# An antibody against a DUF3572 protein, swap by swap

An arginine on the target meets this antibody in two contrasting ways: it forms a backbone hydrogen bond with a heavy-chain loop, yet lies against another positively charged arginine from that same loop. The target is a DUF3572 family protein from Sphingomonadales, and the binder is an antibody Fv. All structures and binding outcomes here are computed, not measured.

Target sequence: MPGHDKSADRDERTPEVFALEALGWALTDEKRAERLLSLTGLTPERLRHGIDDRSVQAAVLDFLAGHEPDLVAAADALNTKPETLVAAAKELNA

Starting design: VH: EVQLVQSGAEVKKPGSSVKVSCKASGGSILFMVISWVRQAPGQGLEWMGAILPILRRTNYAQKFQGRVTITADESTSTAYMELSSLRSEDTAVYYCARFQYGPSSRDYWGQGTLVTVSS VL: NFMLTQPHSVSESPGKTVTISCTRSSGSISSGNLQWYQQRPGSAPTTVIYEYNKRPSGVPDRFSGSIDSSSNSASLTISGLKTEDEADYYCQSTQMSDLLAVFGGGTKLTVL

The predicted pose of the binder on its target:
Amino acid sequence: MPGHDKSADRDERTPEVFALEALGWALTDEKRAERLLSLTGLTPERLRHGIDDRSVQAAVLDFLAGHEPDLVAAADALNTKPETLVAAAKELNA
Amino acid sequence: EVQLVQSGAEVKKPGSSVKVSCKASGGSILFMVISWVRQAPGQGLEWMGAILPILRRTNYAQKFQGRVTITADESTSTAYMELSSLRSEDTAVYYCARFQYGPSSRDYWGQGTLVTVSS
Amino acid sequence: NFMLTQPHSVSESPGKTVTISCTRSSGSISSGNLQWYQQRPGSAPTTVIYEYNKRPSGVPDRFSGSIDSSSNSASLTISGLKTEDEADYYCQSTQMSDLLAVFGGGTKLTVL
Repeated sequence: MPGHDKSADRDERTPEVFALEALGWALTDEKRAERLLSLTGLTPERLRHGIDDRSVQAAVLDFLAGHEPDLVAAADALNTKPETLVAAAKELNA
Repeated sequence: EVQLVQSGAEVKKPGSSVKVSCKASGGSILFMVISWVRQAPGQGLEWMGAILPILRRTNYAQKFQGRVTITADESTSTAYMELSSLRSEDTAVYYCARFQYGPSSRDYWGQGTLVTVSS
Repeated sequence: NFMLTQPHSVSESPGKTVTISCTRSSGSISSGNLQWYQQRPGSAPTTVIYEYNKRPSGVPDRFSGSIDSSSNSASLTISGLKTEDEADYYCQSTQMSDLLAVFGGGTKLTVL
């Protein structure tokens, strides 16, 4: 088991939780927030009322998956791997 | 640089409410998670709740659920904390703060607001 | 919800090293983010460690942070203790998904 990460072994976060964390990460930096809203077509109103909708959560993670620098930065910020965020996106889109 | 400036000290009677303001400068409050923390005399720091204004999303510590309301006015870049049904044990310094939830945020604390609840 | 437990007080002589622990009751200490604050009487707290082990500009390198997954804890270590280090110290965990912040109970450091 090369590359074992003790922190990653205890990760209990669901795809929904990853999406909410990614949303928070994006929305707490003005430039990232503007890019998220522009590229997904989501509005603050849609987010306020639909934050629990799978389609909204999937759109947030798809935004990261569509731009590798943001995906890598988000994975680092959330103490996880890019592959984990991509897998969460796939699960929410299923 | 971001600064958080709070409203002045207040003296309140038991059973009343207090509303403390927290004005952010040097950035838009819309993209900040603003928390409220209190500290009673000789006691530790106690988180009361937070708001993310762009989503109007709040979370409150269970101890304060039902008594605390946290709001934000984006046009004035000001957050508010209102605590109702005041008791003497609510005497404390109340801080607003921007905590580091993610790696790109910097912590900022307001100067604190003394609220004294006395009969 | 979880709790962060710190010793109530610690003391040590100038020039020595002290370690203050912060133990998480449930869920991983590595979940979310973790900070350490210093608070002197009459002042708002100030950050001495962020992101588990990073120092803000202006904080001396004798302040360091670490985690131990096996004990589910974080630690603040202050080496070369100075009398000005006498203060209250709080650990804090933050969680973006629900905007949660949790403080430890605080540790009073006395430098004798």

H: and L: mark the binder's heavy and light chains, and residues without a prefix belong to the target. Numbering runs sequentially along each chain, following no antibody scheme. Each variant is made from the working design, the best so far, and compared with it.

## L:S97F

True or false: L:S97F would cost the binder some predicted binding.

Result: True, a great deal. L:Ser97 in CDR-L3 rests against Glu21, but with phenylalanine the antibody cannot be placed reliably. The ring may be too bulky to sit so close to the target helix.

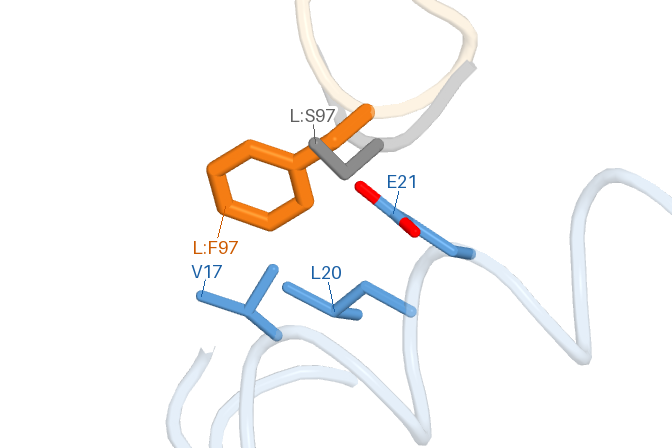
L:S97F, with the old side chain gray, the new one orange, and target residues Val17, Leu20 and Glu21 blue. In every panel, a dashed line is a polar contact in that particular model; a bond that most other predictions lack is treated as absent in the text.

## H:R57I

Does H:R57I improve predicted binding?

Result: No, it declines. H:Arg57 in CDR-H2 only grazes Ile51, and isoleucine finds no lasting partner. The antibody shifts, losing the packing of H:Pro103 against Ala77 and L:Ser97 against Glu21, along with the hydrogen bond from H:Ser104 to Arg32.

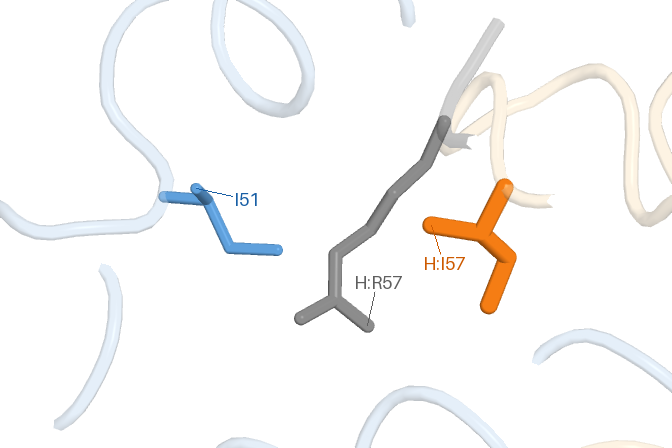
H:R57I near Ile51.

## H:R56Q

Is it correct that H:R56Q is predicted to outperform the working design?

Result: Incorrect; it falls far short. H:Arg56 in CDR-H2 lies against Arg48 despite their like charges. Glutamine removes the repulsion, yet leaves no dependable binding arrangement. Arginines can stack their flat tips, so the packing may outweigh the charge penalty.

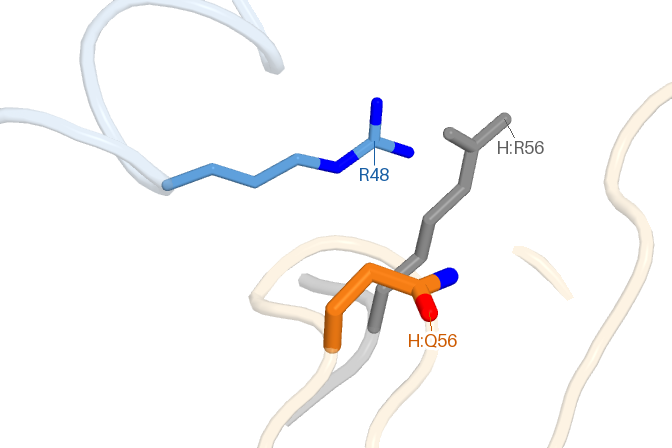
H:R56Q beside Arg48.

## H:P103Q

With H:P103Q, would the modelled binder hold on more firmly?

Result: No, much less firmly. H:Pro103 in CDR-H3 sits against Ala77, whereas the glutamine variant has no well-defined placement. Proline restricts the backbone and may keep this loop in shape.

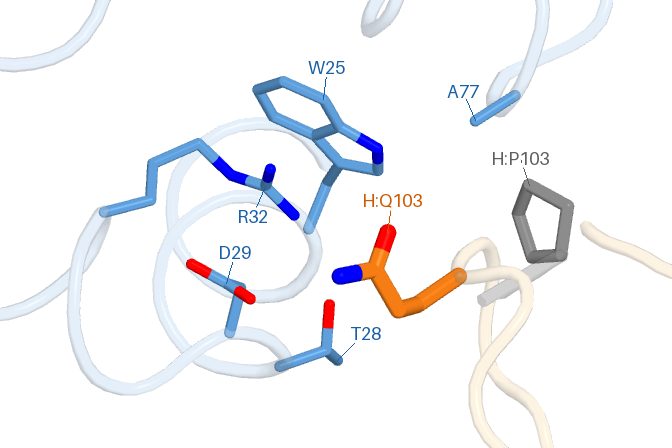
H:P103Q among Trp25, Arg32 and Ala77.

## H:L55M/R57I and L:M96L

True or false: H:L55M/R57I with L:M96L would weaken predicted binding.

Result: True, it weakens. In CDR-H2, H:Leu55 touches Leu27 and Leu47; methionine keeps only Leu27, and H:Ile57 loses the faint Ile51 contact. In CDR-L3, L:Met96 meets Gly24, while leucine meets Thr28.

The antibody moves, bringing H:Phe31 to Glu34 and Leu37 and giving H:Pro53 a backbone hydrogen bond to Arg48, but losing contacts with Ala77, Arg32 and Asn79. H:R57I was harmful alone and may contribute here.

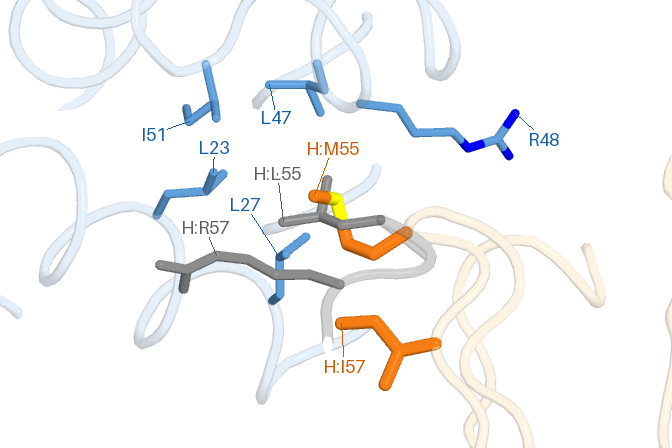
H:L55M/R57I near Leu27, Leu47 and Ile51.

## H:R56K

Compared with the working design, does H:R56K improve computed binding?

Result: No, it drops sharply. Lysine keeps the charge of H:Arg56, but the complex becomes uncertain, as with glutamine. Both lack arginine's flat guanidinium group, which suggests that its shape matters beside Arg48.

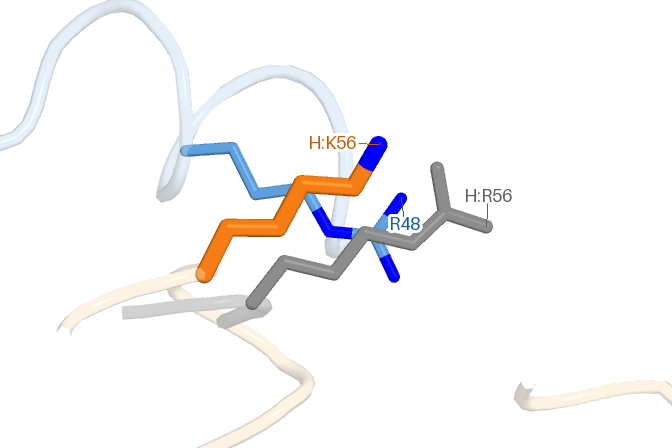
H:R56K beside Arg48.

## H:F31L/P53W and L:S30H

Is it correct that H:F31L/P53W with L:S30H beats the working design in predicted binding?

Result: Incorrect; it does far worse. Originally, H:Phe31 in CDR-H1 covers Thr28, Glu30 and Ala33, H:Pro53 in CDR-H2 brushes Arg48, and L:Ser30 in CDR-L1 makes a backbone hydrogen bond to Asn79. No reliable complex emerges afterward. A lost aromatic face or added bulk could be responsible, but the swaps cannot be separated.

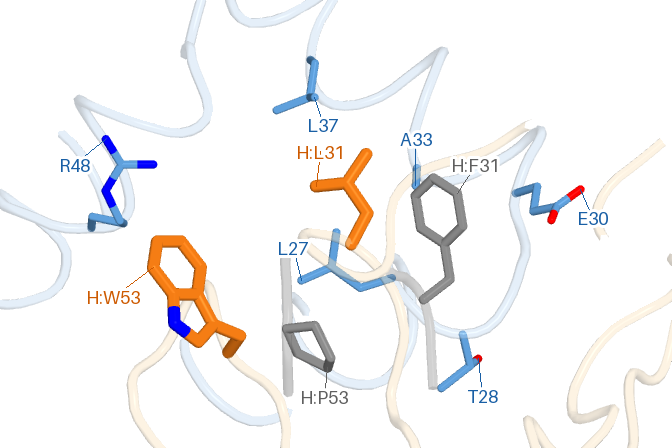
H:F31L/P53W with Thr28, Glu30, Ala33 and Arg48.

## H:S105A

Would H:S105A give a firmer predicted hold?

Result: No, a much weaker one. H:Ser105 in CDR-H3 has no persistent target contact, yet alanine leaves the antibody's placement in doubt. The contacts do not explain this; perhaps the hydroxyl supports the loop.

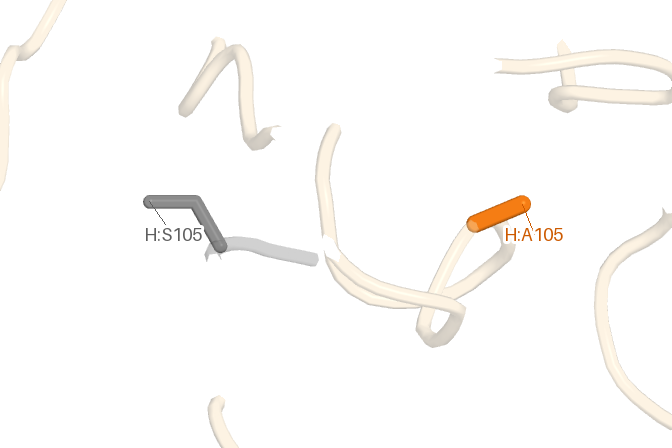
H:S105A laid onto the earlier design's pose, with no target residue close enough to draw.

## H:I54D/R56W/R57W

True or false: H:I54D/R56W/R57W would reduce predicted binding.

Result: True, severely. H:Ile54 nestles against Leu27 and Pro44 and makes the backbone hydrogen bond to Arg48, while the neighboring arginines meet Arg48 and, faintly, Ile51. With CDR-H2 rewritten, no convincing fit appears. Aspartate probably suits this nonpolar patch poorly, though losing H:Arg56 could be enough.

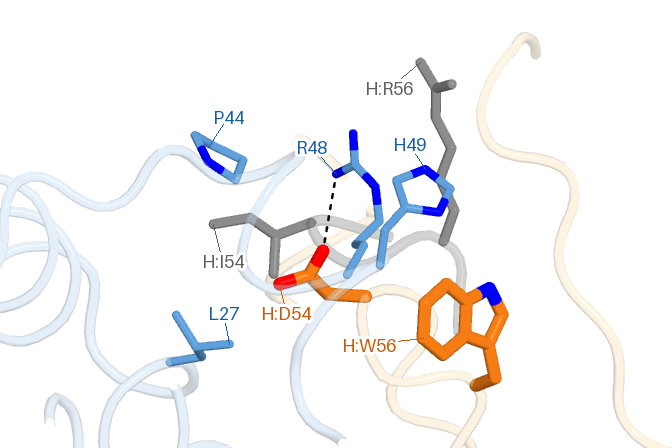
H:I54D/R56W near Leu27, Pro44 and Arg48.

## L:S97N

Does the L:S97N version have better predicted binding?

Result: No, far worse. Serine's contact with Glu21 gives way to an unresolved complex. Asparagine is polar and only modestly larger, so polarity alone seems insufficient here.

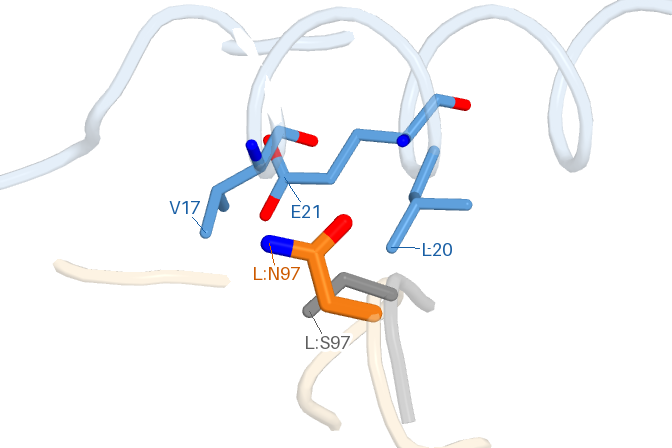
L:S97N laid onto the earlier design's pose, beside Val17, Leu20 and Glu21.

## L:S97D

Is it correct to expect L:S97D to outperform the working design?

Result: Incorrect; it is predicted to underperform badly, with no trustworthy placement. Aspartate could repel Glu21, but neutral replacements fail too. Limited room is the inference that fits phenylalanine, asparagine and aspartate alike.

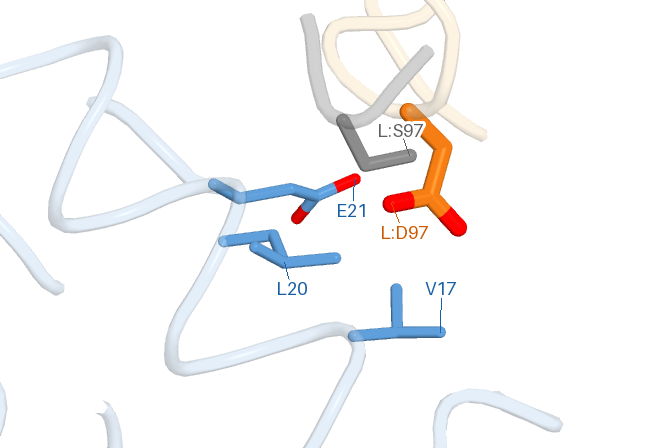
L:S97D laid onto the earlier design's pose, beside Val17, Leu20 and Glu21.

## H:R98T

Had the binder carried H:R98T, would its modelled grip be firmer?

Result: No, much looser. H:Arg98, at the base of CDR-H3, only skims Thr28, yet threonine leaves no settled fit. So faint a contact hardly explains the loss; arginine may instead brace the loop.

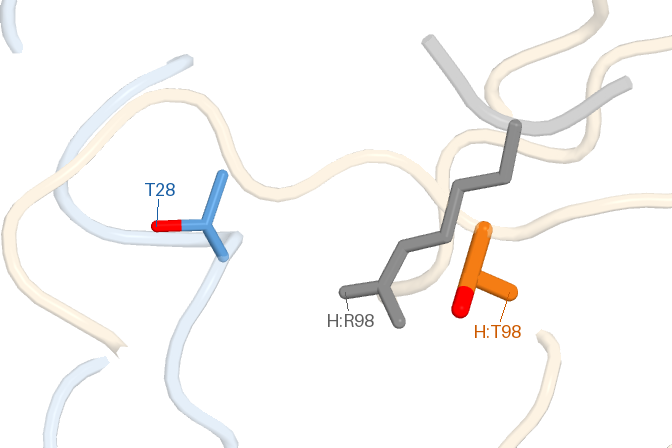
H:R98T near Thr28.

## L:S31H/T94L/Q95R

True or false: L:S31H/T94L/Q95R would cost some predicted binding.

Result: False; it gains, and becomes the working design. None of the old residues steadily touches the target. Now L:His31 in CDR-L1 hydrogen-bonds to Asp11 and leans on Asp11 and Arg13. In CDR-L3, L:Arg95 grazes Glu21, while L:Leu94 makes no lasting contact.

The antibody also shifts: H:Phe31 reaches Leu27, H:Leu55 trades Leu27 for Leu23, and H:Glu74 forms a salt bridge with Arg48. H:Pro103 releases Ala77, and H:Ser104 loses its bond to Arg32. No single swap can take the credit.

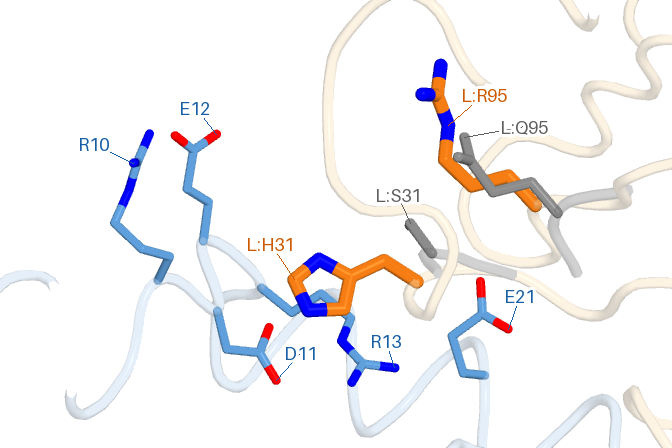
L:S31H/Q95R with Asp11, Arg13 and Glu21.

## H:Q100E

Compared with the working design, does H:Q100E improve predicted binding?

Result: Yes, and the swap is carried forward. Glutamine and glutamate have similar shapes, and both rest against Thr28 from CDR-H3. Elsewhere, H:Leu55 returns from Leu23 to Leu27 and H:Arg57 settles against Ile51, while H:Phe31 leaves Leu27 and the H:Glu74 salt bridge disappears. The new charge may help indirectly, by adjusting how the loops sit.

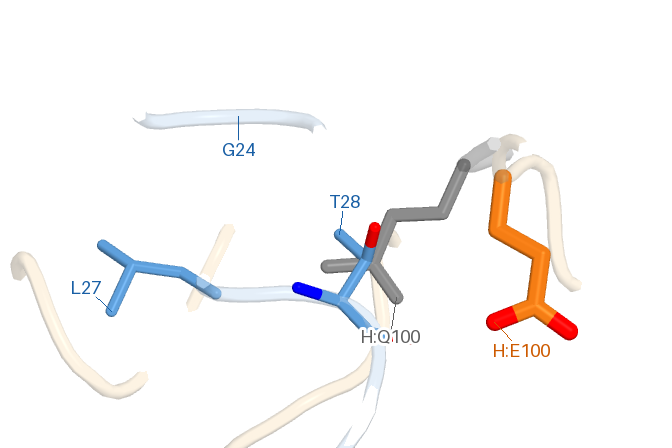
H:Q100E with Gly24, Leu27 and Thr28.

## L:H31S

Is it correct that the reversion L:H31S outperforms the working design in computed binding?

Result: Incorrect; they are on a par, and histidine stays. L:His31 bonds to Asp11 and touches Arg13, whereas serine merely brushes them. Those contacts therefore seem dispensable, perhaps because an exposed hydrogen bond competes with water.

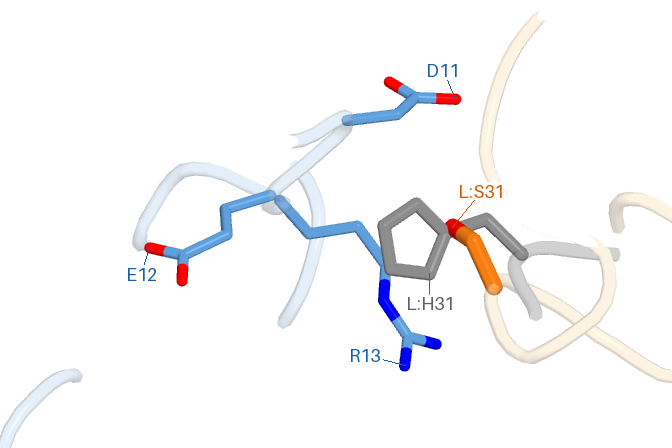
L:H31S beside Asp11, Glu12 and Arg13.

## L:S28R

With L:S28R, would the binder be expected to hold on more firmly?

Result: No, about as firmly, and the swap is not kept. L:Ser28 in CDR-L1 has no regular partner, while arginine reaches Asp9. Their charges are complementary, but this peripheral contact appears to add little.

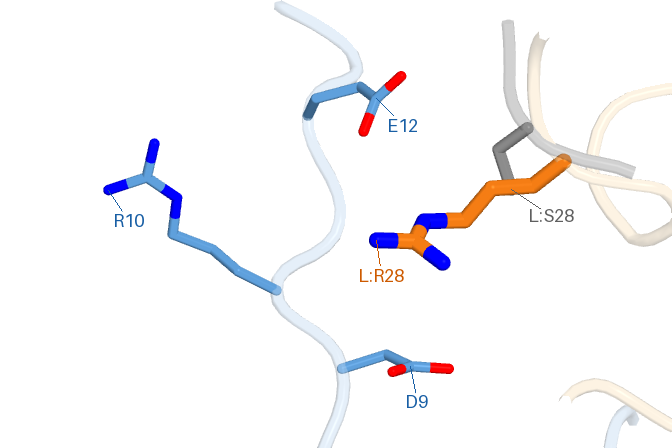
L:S28R near Asp9, Arg10 and Glu12.

## L:E51K

True or false: L:E51K would sacrifice some predicted binding.

Result: False; it is about the same, and the working design stands. L:Glu51 in CDR-L2 touches Ala77 and sits near the like-charged Asp76. Lysine lies against Asp76 and hydrogen-bonds to its backbone and to Asn79, while L:Tyr52 exchanges packing against Asn79 for a hydrogen bond. However, L:Lys54 loses its salt bridge with Asp76, and H:Tyr101 leaves Ala77. The gains and losses plausibly cancel.

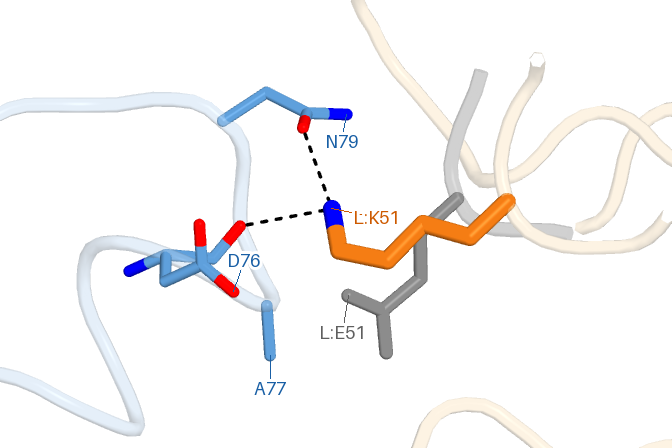
L:E51K with Asp76, Ala77 and Asn79.

## H:V33L

Does H:V33L improve on the working design's predicted binding?

Result: Yes, and it is kept. Valine and leucine both just brush Thr28 from CDR-H1, and the added contact is elsewhere, between L:Met96 and Glu21. The local contacts do not explain the gain; the larger leucine may pack the neighboring loops more snugly.

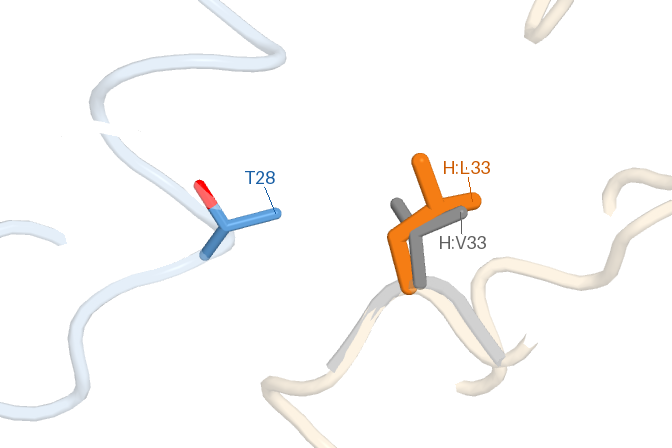
H:V33L near Thr28.

## What does this target want?

The best design carries H:V33L/Q100E and L:S31H/T94L/Q95R. It is predicted to bind far better than the start, with a confidently modelled interface.

Final design: VH: EVQLVQSGAEVKKPGSSVKVSCKASGGSILFMLISWVRQAPGQGLEWMGAILPILRRTNYAQKFQGRVTITADESTSTAYMELSSLRSEDTAVYYCARFEYGPSSRDYWGQGTLVTVSS VL: NFMLTQPHSVSESPGKTVTISCTRSSGSISHGNLQWYQQRPGSAPTTVIYEYNKRPSGVPDRFSGSIDSSSNSASLTISGLKTEDEADYYCQSLRMSDLLAVFGGGTKLTVL

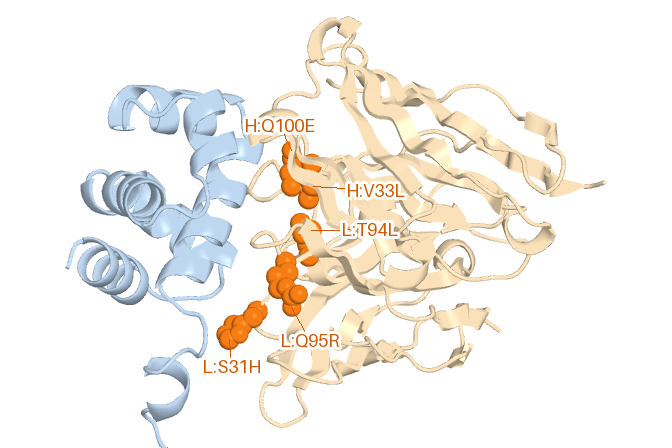
The final complex, with the target pale blue, the binder pale orange, and side chains that differ from the start as orange spheres.

The predictions favor nonpolar H:Ile54 and H:Leu55 against Leu27, Pro44 and Leu47, followed by H:Arg56 against Arg48 and H:Arg57 against Ile51. Aromatic residues extend the modelled interface: H:Phe31 covers Glu30 and Ala33, while H:Tyr101 meets Trp25 and Ala77 and hydrogen-bonds to Glu21.

Glu21 also bonds with the backbone of L:Met96 and with L:Ser97, where the small serine is favored over every replacement tried. Around Asp76 and Asn79, polar partners suit the target, including L:Ser30, L:Tyr52 and L:Lys54, and more than one arrangement is tolerated. Near Thr28, the predictions prefer the larger H:Leu33 and the acidic H:Glu100.

They argue against enlarging L:Ser97, replacing the CDR-H2 arginines, or disturbing H:Arg98, H:Pro103 and H:Ser105, however slight their contacts look. They support L:S31H/T94L/Q95R as a set, but offer little reward for extra contacts from Asp9 to Arg13 alone.